Mutational analysis of a nanobody designed against a bacterial thioesterase

The target is a thioesterase from Gammaproteobacteria, possibly a single domain of it: MEGLGFHRMVGTDPSGRAVVEYRVADHHCHAVAQGGYVTAWIDSAMARAVGAATNGEFGANTLEIKVSFYRPAMRGQLVTAEGWLDKLGRQIAFAEGELRDESGTVIAKGSSTIKLGKFARPESG

The starting binder is a 125-residue nanobody (VHH): DVQLVESGGGLVQPGGSLRLSCAASGRTIRLYTVGWFRQAPGKEREFVVAIYRYGDTDDAVSLEGRFTISRDNAKNTVYLQINSLRPEDTAVYYCASGLLRRNGKEPRAEDFHYWGQGTLVTVSS

Computed backbone of the complex, before any changes:
Amino acid sequence: MEGLGFHRMVGTDPSGRAVVEYRVADHHCHAVAQGGYVTAWIDSAMARAVGAATNGEFGANTLEIKVSFYRPAMRGQLVTAEGWLDKLGRQIAFAEGELRDESGTVIAKGSSTIKLGKFARPESG
Amino acid sequence: DVQLVESGGGLVQPGGSLRLSCAASGRTIRLYTVGWFRQAPGKEREFVVAIYRYGDTDDAVSLEGRFTISRDNAKNTVYLQINSLRPEDTAVYYCASGLLRRNGKEPRAEDFHYWGQGTLVTVSS
């Protein structure tokens, strides 16, 4: 969490959408942010979309993730990761995600297949 | 908590202009999609105009471009400019915010999570 440069949780939507801001820090970069961190930012947003759609009942176990890198993320930038569900089944979710800079320019796009993992269910007291 | 407060409504003559404001608190409005909807007596709520996180806008084609949306990030406020007012523009105007993306279709009211109380615009006949 802290190592990813979390800046703020923008919000979630119960239809299965999450938007998170990250700060690109020195340790994320050689010349530019390394692809593993870019992937982690997008993956986090897609996983949060599962939580949003399931009212926190299920977490996300990523089975497959693909990320295409369009532009570099630069040291010091504030970047926005957005994740959303294309499909939410009983055991499997299909998600997409994007990373954009402050101007809205796409840095990277991703998709994933997610196995739903069950958390302890909140019960009415 | 997120609150949206509309202001600027009132009684106006046909052909006049009016500027409505939607002031946000609890959240940074530039990070959301903000839309204006209106509801005339006895009619269903209808889409008027929206501004998306990265500055793109959509307006209802039926309103013939008389409605323009803008955003002032420093004041955390969104504006609706209404020109060439007609008696049929009489309605309660609502500001709403959500995380929806621009997708080539008119935004629907169900895509927005936070709503203001509305401000009444009356155009004299």

The site is mostly β-sheet. On the target, it includes Arg8, Val10 to Asp13, Arg17, Val19, Glu21, Glu82, Trp84, Glu98 and Arg100 in strands, and Pro14 and Glu102 to Gly104 in loops. Numbering is sequential along each chain and follows no antibody scheme. All structures and binding effects are computed estimates that await experimental confirmation. Each variant carries mutations in the nanobody and is compared with its parent, the best design up to that point.

In this binder, Leu99Tyr reduces predicted binding. Leu99, in CDR3, packs against target Gly11 and Thr12, whereas the tyrosine variant cannot be placed reliably on the target. A large, rigid ring may fit poorly so close to the strand. The starting design remains the parent.

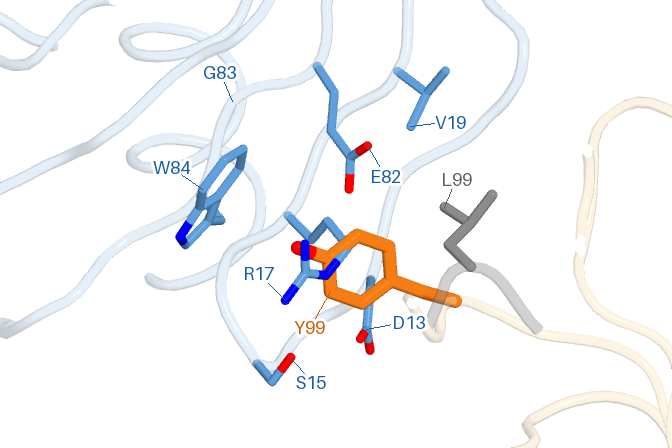
Leu99Tyr is overlaid on the parent's pose near target Asp13, Arg17, Val19 and Glu82, with the old side chain gray, the new one orange and target residues blue. In every panel, a dashed line is a polar contact in that particular model; a bond that most other predictions lack is treated as absent in the text.

For the Leu31Gln mutant, computed binding is diminished. Leu31, in CDR1, lies against target Arg8, Val10 and Glu21. Glutamine keeps similar bulk while adding a polar amide, and the resulting pose is too uncertain to reveal a cause. The mutation is not retained.

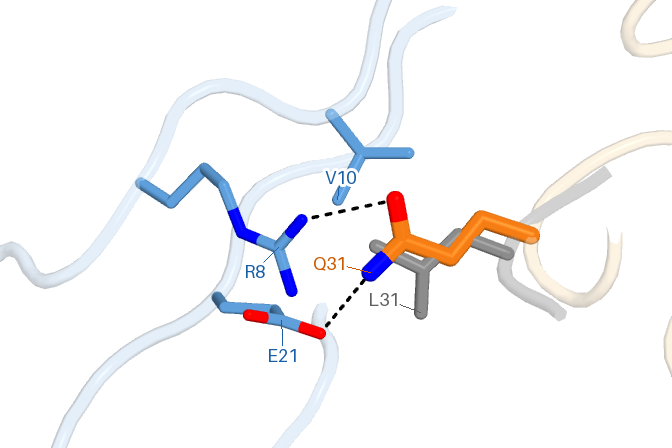
Leu31Gln is shown with target Arg8, Val10 and Glu21.

With Leu31Lys and Arg101Phe together, modelled binding drops. In the parent, Arg101 of CDR3 packs on target Arg17, Glu82 and Trp84 and forms a salt bridge with Glu98, despite the nearby positive charges of Arg17 and Arg100. Phenylalanine cannot make that bridge, and Lys31 could bring a positive charge close to target Arg8. No dependable pose emerges, and either mutation could be responsible. Both are discarded.

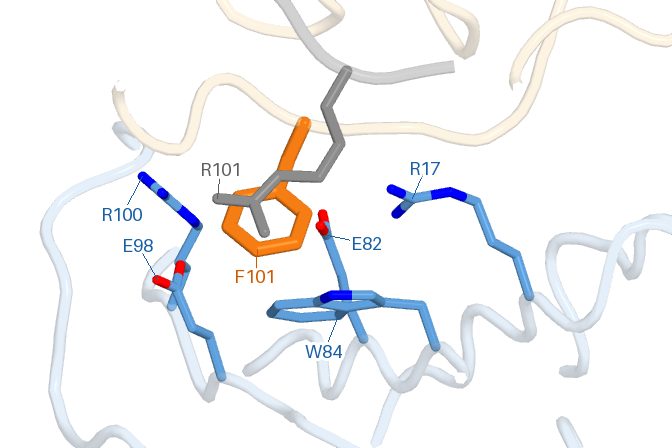
Arg101Phe is shown with target Arg17, Glu82, Trp84, Glu98 and Arg100.

Introducing Leu31Gly into the parent greatly improves its predicted grip on the target. Glycine gives up the leucine's packing and only grazes target Val10, but other binder residues gain contacts. The Arg30 backbone hydrogen-bonds to target Arg8, Tyr32 packs on Val10, and Arg53 in CDR2 packs on Val19. Removing the side chain probably lets the loops settle closer to the sheet, perhaps helped by glycine's flexible backbone. This variant becomes the parent.

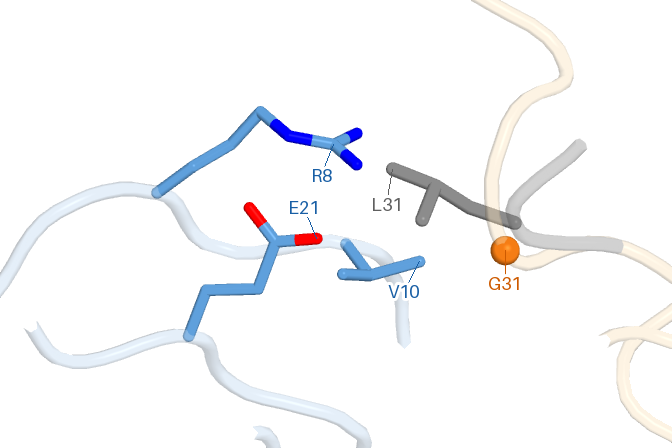
Leu31Gly is shown with target Arg8, Val10 and Glu21.

The next variant carries Gly31Glu, which is expected to worsen binding considerably. The light touch on target Val10 gives way to a complex with no well-defined arrangement. Glutamate restores bulk and may also be repelled by target Glu21. Gly31 is kept.

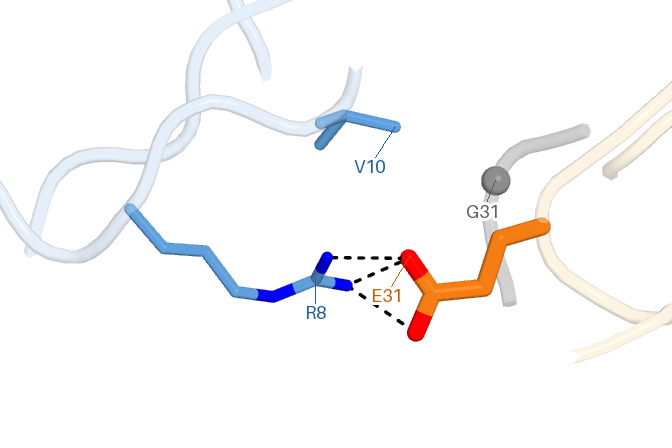
Gly31Glu is shown with target Arg8 and Val10.

With Arg53Ala and Arg101Lys, the complex is predicted to form much less readily. In the parent, Arg53 packs on target Val19, both arginines form salt bridges with Glu82, and Arg101 also pairs with Glu98. Alanine removes one charge, while lysine keeps the other but lacks the flat guanidinium group that can share hydrogen bonds among several partners. The variant has no reliable pose, and the two effects cannot be separated. Both arginines stay.

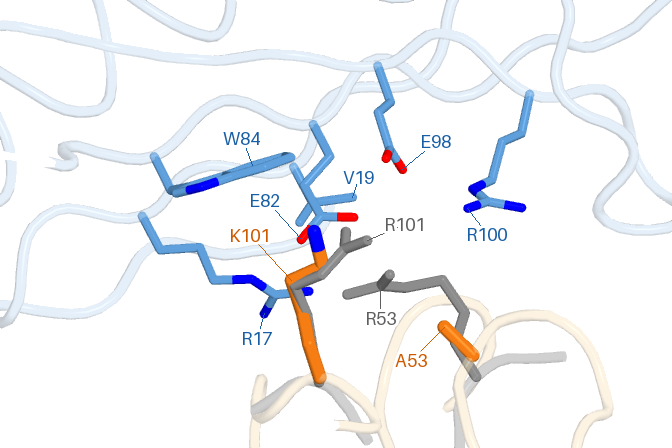
Arg53Ala and Arg101Lys are shown with target Arg17, Val19, Glu82, Trp84 and Glu98.

In this binder, Arg30Tyr with Tyr54Lys sharply reduces predicted binding. Arg30 forms a salt bridge with target Glu21, although it also lies near the like charge of Arg8. Tyr54, in CDR2, rests on target Arg100, Ser103 and Gly104. The pair of mutations removes both the bridging charge and that aromatic surface, and the binder's placement becomes uncertain. Either loss may matter, and the parent is unchanged.

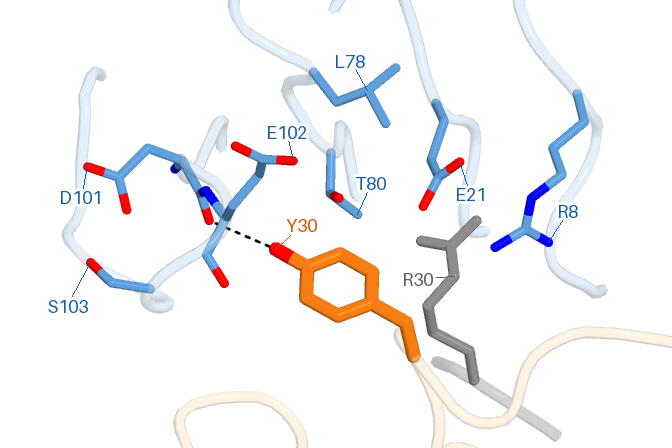
Arg30Tyr is shown with target Arg8, Glu21, Leu78 and Thr80.

For the Thr28Asp and Gly31Asp double mutant, computed binding is greatly diminished. Thr28, in CDR1, packs on target Arg8, whereas Asp28 makes no lasting contact. Asp31 gains a salt bridge with Arg8 and packs on Val10, but binder Arg30 loses both its backbone hydrogen bond to Arg8 and its bridge to Glu21. The new ion pair apparently does not compensate for the disturbance to the loop. Neither mutation is carried forward.

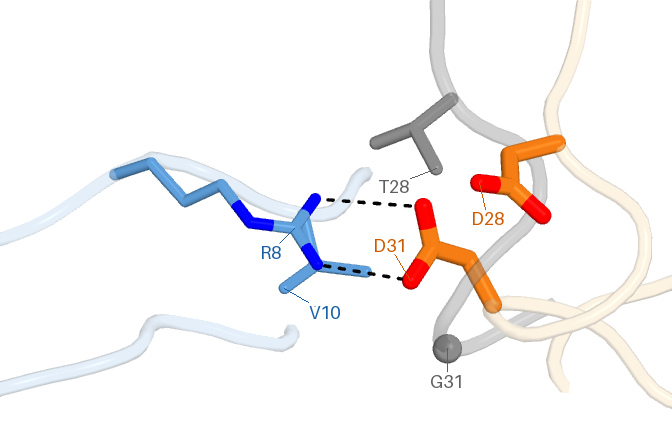
Thr28Asp and Gly31Asp are shown with target Arg8 and Val10.

With Tyr54Leu, modelled binding drops steeply. The tyrosine's packing on target Arg100, Ser103 and Gly104 is replaced by an unresolved interface. This single mutation suggests that hydrophobicity alone is insufficient here, and that the flat ring or its hydroxyl matters. Tyr54 is retained.

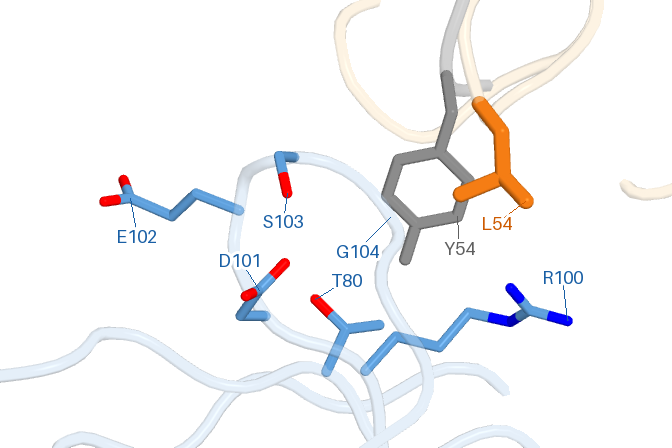
Tyr54Leu is overlaid on the parent's pose beside target Arg100 to Gly104.

Adding Lys105Asn and His113Gln to the parent improves its predicted grip. Both lie in CDR3, and position 105 has no persistent target contact before or after. His113 hydrogen-bonds to target Asp13 and packs on Asp13 and Pro14. Gln113 still packs on Asp13 but hydrogen-bonds to the Thr12 backbone instead, a role that suits a flexible amide. The contacts point to position 113, although neither mutation is tested alone. Both enter the new parent.

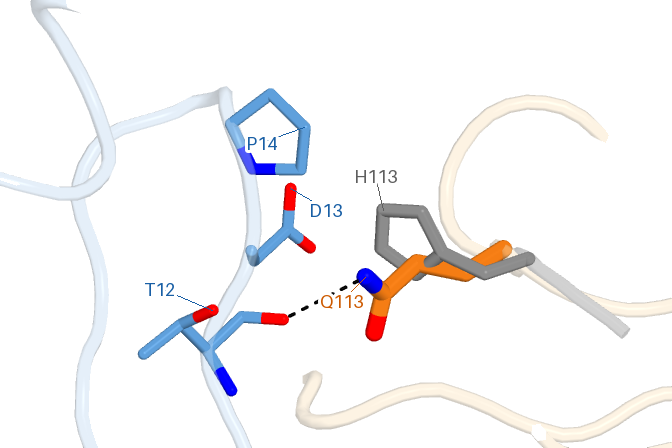
His113Gln is shown with target Thr12, Asp13 and Pro14.

The combination of Tyr32Met and Gln113Arg is expected to worsen binding. Tyr32, in CDR1, packs on target Val10 and hydrogen-bonds to its backbone, whereas methionine makes only marginal contact. Arg113 keeps the bond to the Thr12 backbone but no longer packs on Asp13, and it forms no salt bridge there despite the opposite charges. Both positions lose contacts, so either may contribute. The variant is set aside.

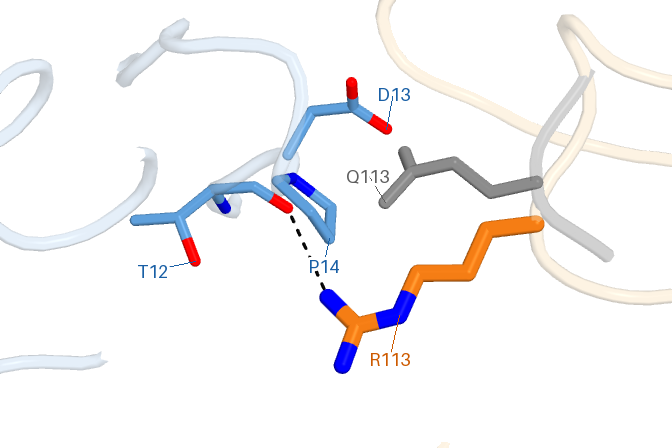
Gln113Arg is shown with target Thr12, Asp13 and Pro14.

With Leu99Asp, the complex is predicted to form far less readily. In the current parent, Leu99 covers target Gly11, Thr12 and Val19, while the aspartate variant yields no trustworthy pose. Burying a carboxylate against this uncharged patch would probably be costly. Given the earlier tyrosine result, both shape and nonpolar character seem to count, and Leu99 stays.

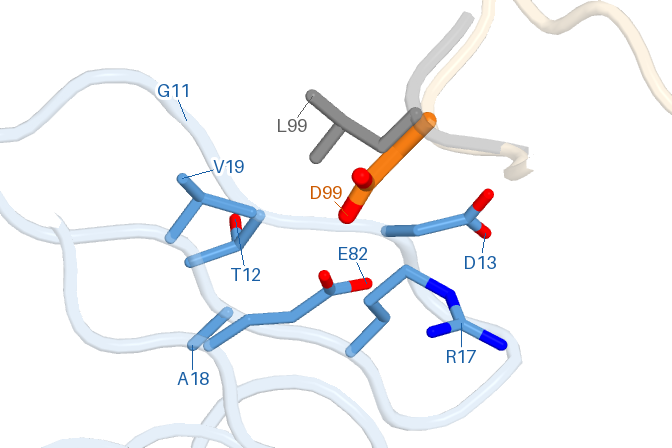
Leu99Asp is overlaid on the parent's pose near target Gly11, Thr12, Asp13 and Val19.

In this binder, Glu110Ser leaves predicted binding essentially unaltered. Neither side chain at this CDR3 position engages the target consistently, which may explain why the charge is dispensable. The parent is unchanged.

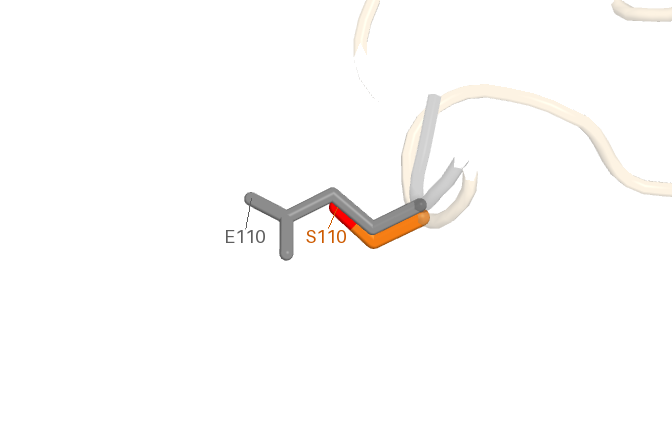
Glu110Ser is shown with no target residue close enough to be drawn.

For the Tyr54Gln mutant, computed binding is strongly diminished. Tyr54 now packs on target Glu102 as well as Arg100, Ser103 and Gly104, and with glutamine the binding mode is indeterminate. A polar amide appears no better able than leucine to replace the broad ring. The mutation is rejected.

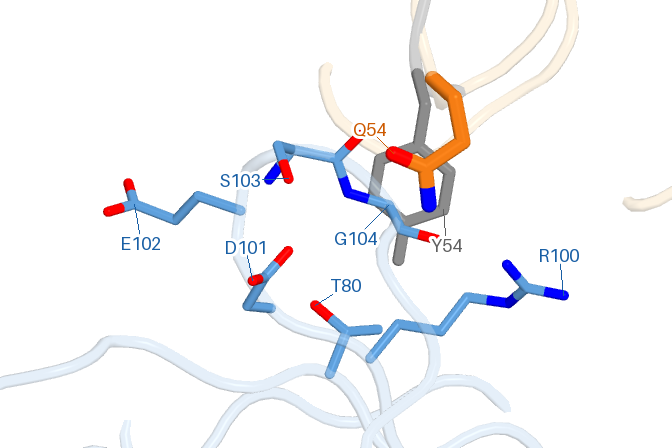
Tyr54Gln is overlaid on the parent's pose beside target Arg100 to Gly104.

With Tyr32Trp and Glu110Ser together, modelled binding rises. Like the tyrosine, Trp32 packs on target Val10 and hydrogen-bonds to its backbone, while Ser110 again has no stable contact. Because Glu110Ser alone is neutral in the same parent, the gain probably comes from tryptophan. The larger ring may cover the valine better, although the unchanged contacts do not establish this. The variant becomes the parent, with both mutations.

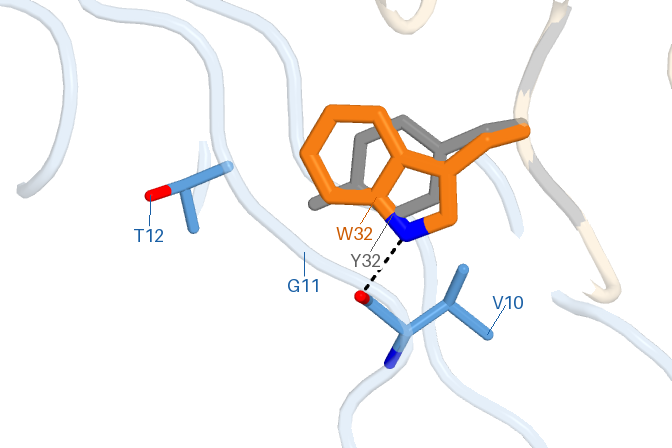
Tyr32Trp is shown with target Val10, Gly11 and Thr12.

Introducing Gln113Gly into the parent greatly loosens its predicted grip. The hydrogen bond to the target Thr12 backbone and the packing on Asp13 both disappear. In contrast to position 31, this position seems to need a side chain that reaches the target. Gln113 is kept.

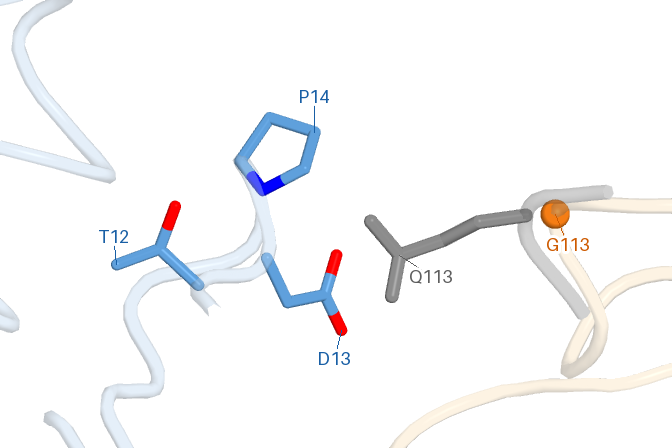
Gln113Gly is shown with target Thr12, Asp13 and Pro14.

A further variant carries Tyr54Val, which is expected to worsen binding substantially. Of the tyrosine's partners on the target, Arg100 and Glu102 to Gly104, valine retains only Ser103. Binder Arg101 also loses its packing on target Arg17 and Trp84 and packs on Arg100 instead. The tyrosine may therefore help seat CDR3 as well as cover the target loop, and it is retained.

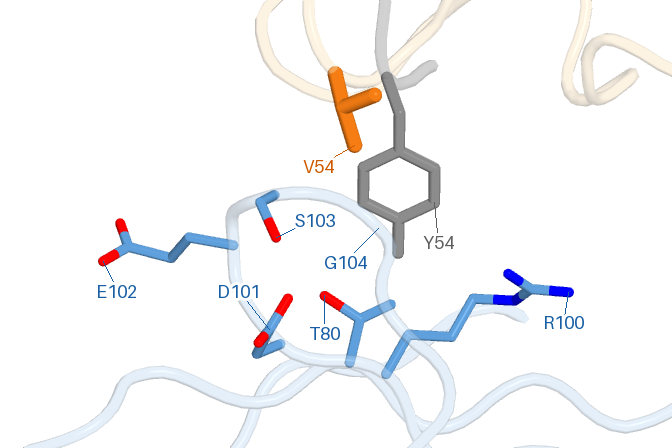
Tyr54Val is shown with target Arg100 to Gly104.

The best design overall combines Leu31Gly, Tyr32Trp, Lys105Asn, Glu110Ser and His113Gln. It is predicted to bind far better than the starting design, with a confidently modelled interface.

Its sequence is: DVQLVESGGGLVQPGGSLRLSCAASGRTIRGWTVGWFRQAPGKEREFVVAIYRYGDTDDAVSLEGRFTISRDNAKNTVYLQINSLRPEDTAVYYCASGLLRRNGNEPRASDFQYWGQGTLVTVSS

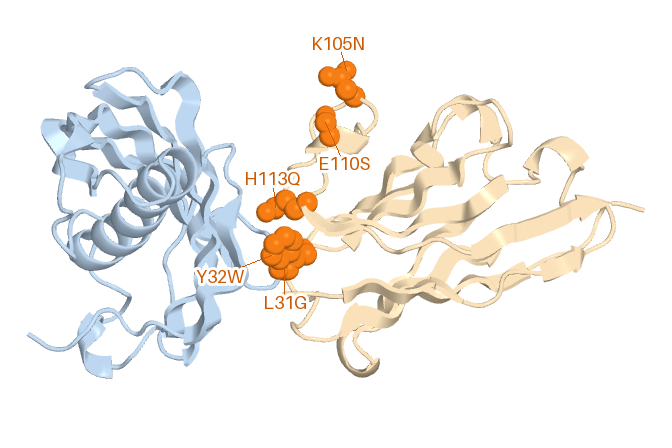
The final complex is shown with the target pale blue, the binder pale orange and the side chains that differ from the start as orange spheres.

For this target, the predictions favor a binder that lies close along the strand from Arg8 to Asp13. That fit is best served by glycine at binder position 31, a hydrogen-bonding aromatic at 32 (tryptophan over tyrosine) against target Val10, leucine at 99 over Gly11, Thr12 and Val19, and glutamine at 113 reaching the Thr12 backbone. Tyrosine at 54, the only aromatic examined there, is preferred against target Arg100 and the adjoining loop. Arginines at 30, 53 and 101 pair with target Glu21, Glu82 and Glu98 and appear worth keeping, although each is changed only alongside another mutation. Positions 105 and 110 lie outside the interface. The predictions disfavor bulk or charge at 31, tyrosine or aspartate at 99, non-aromatic residues at 54, and removal of the side chain at 113.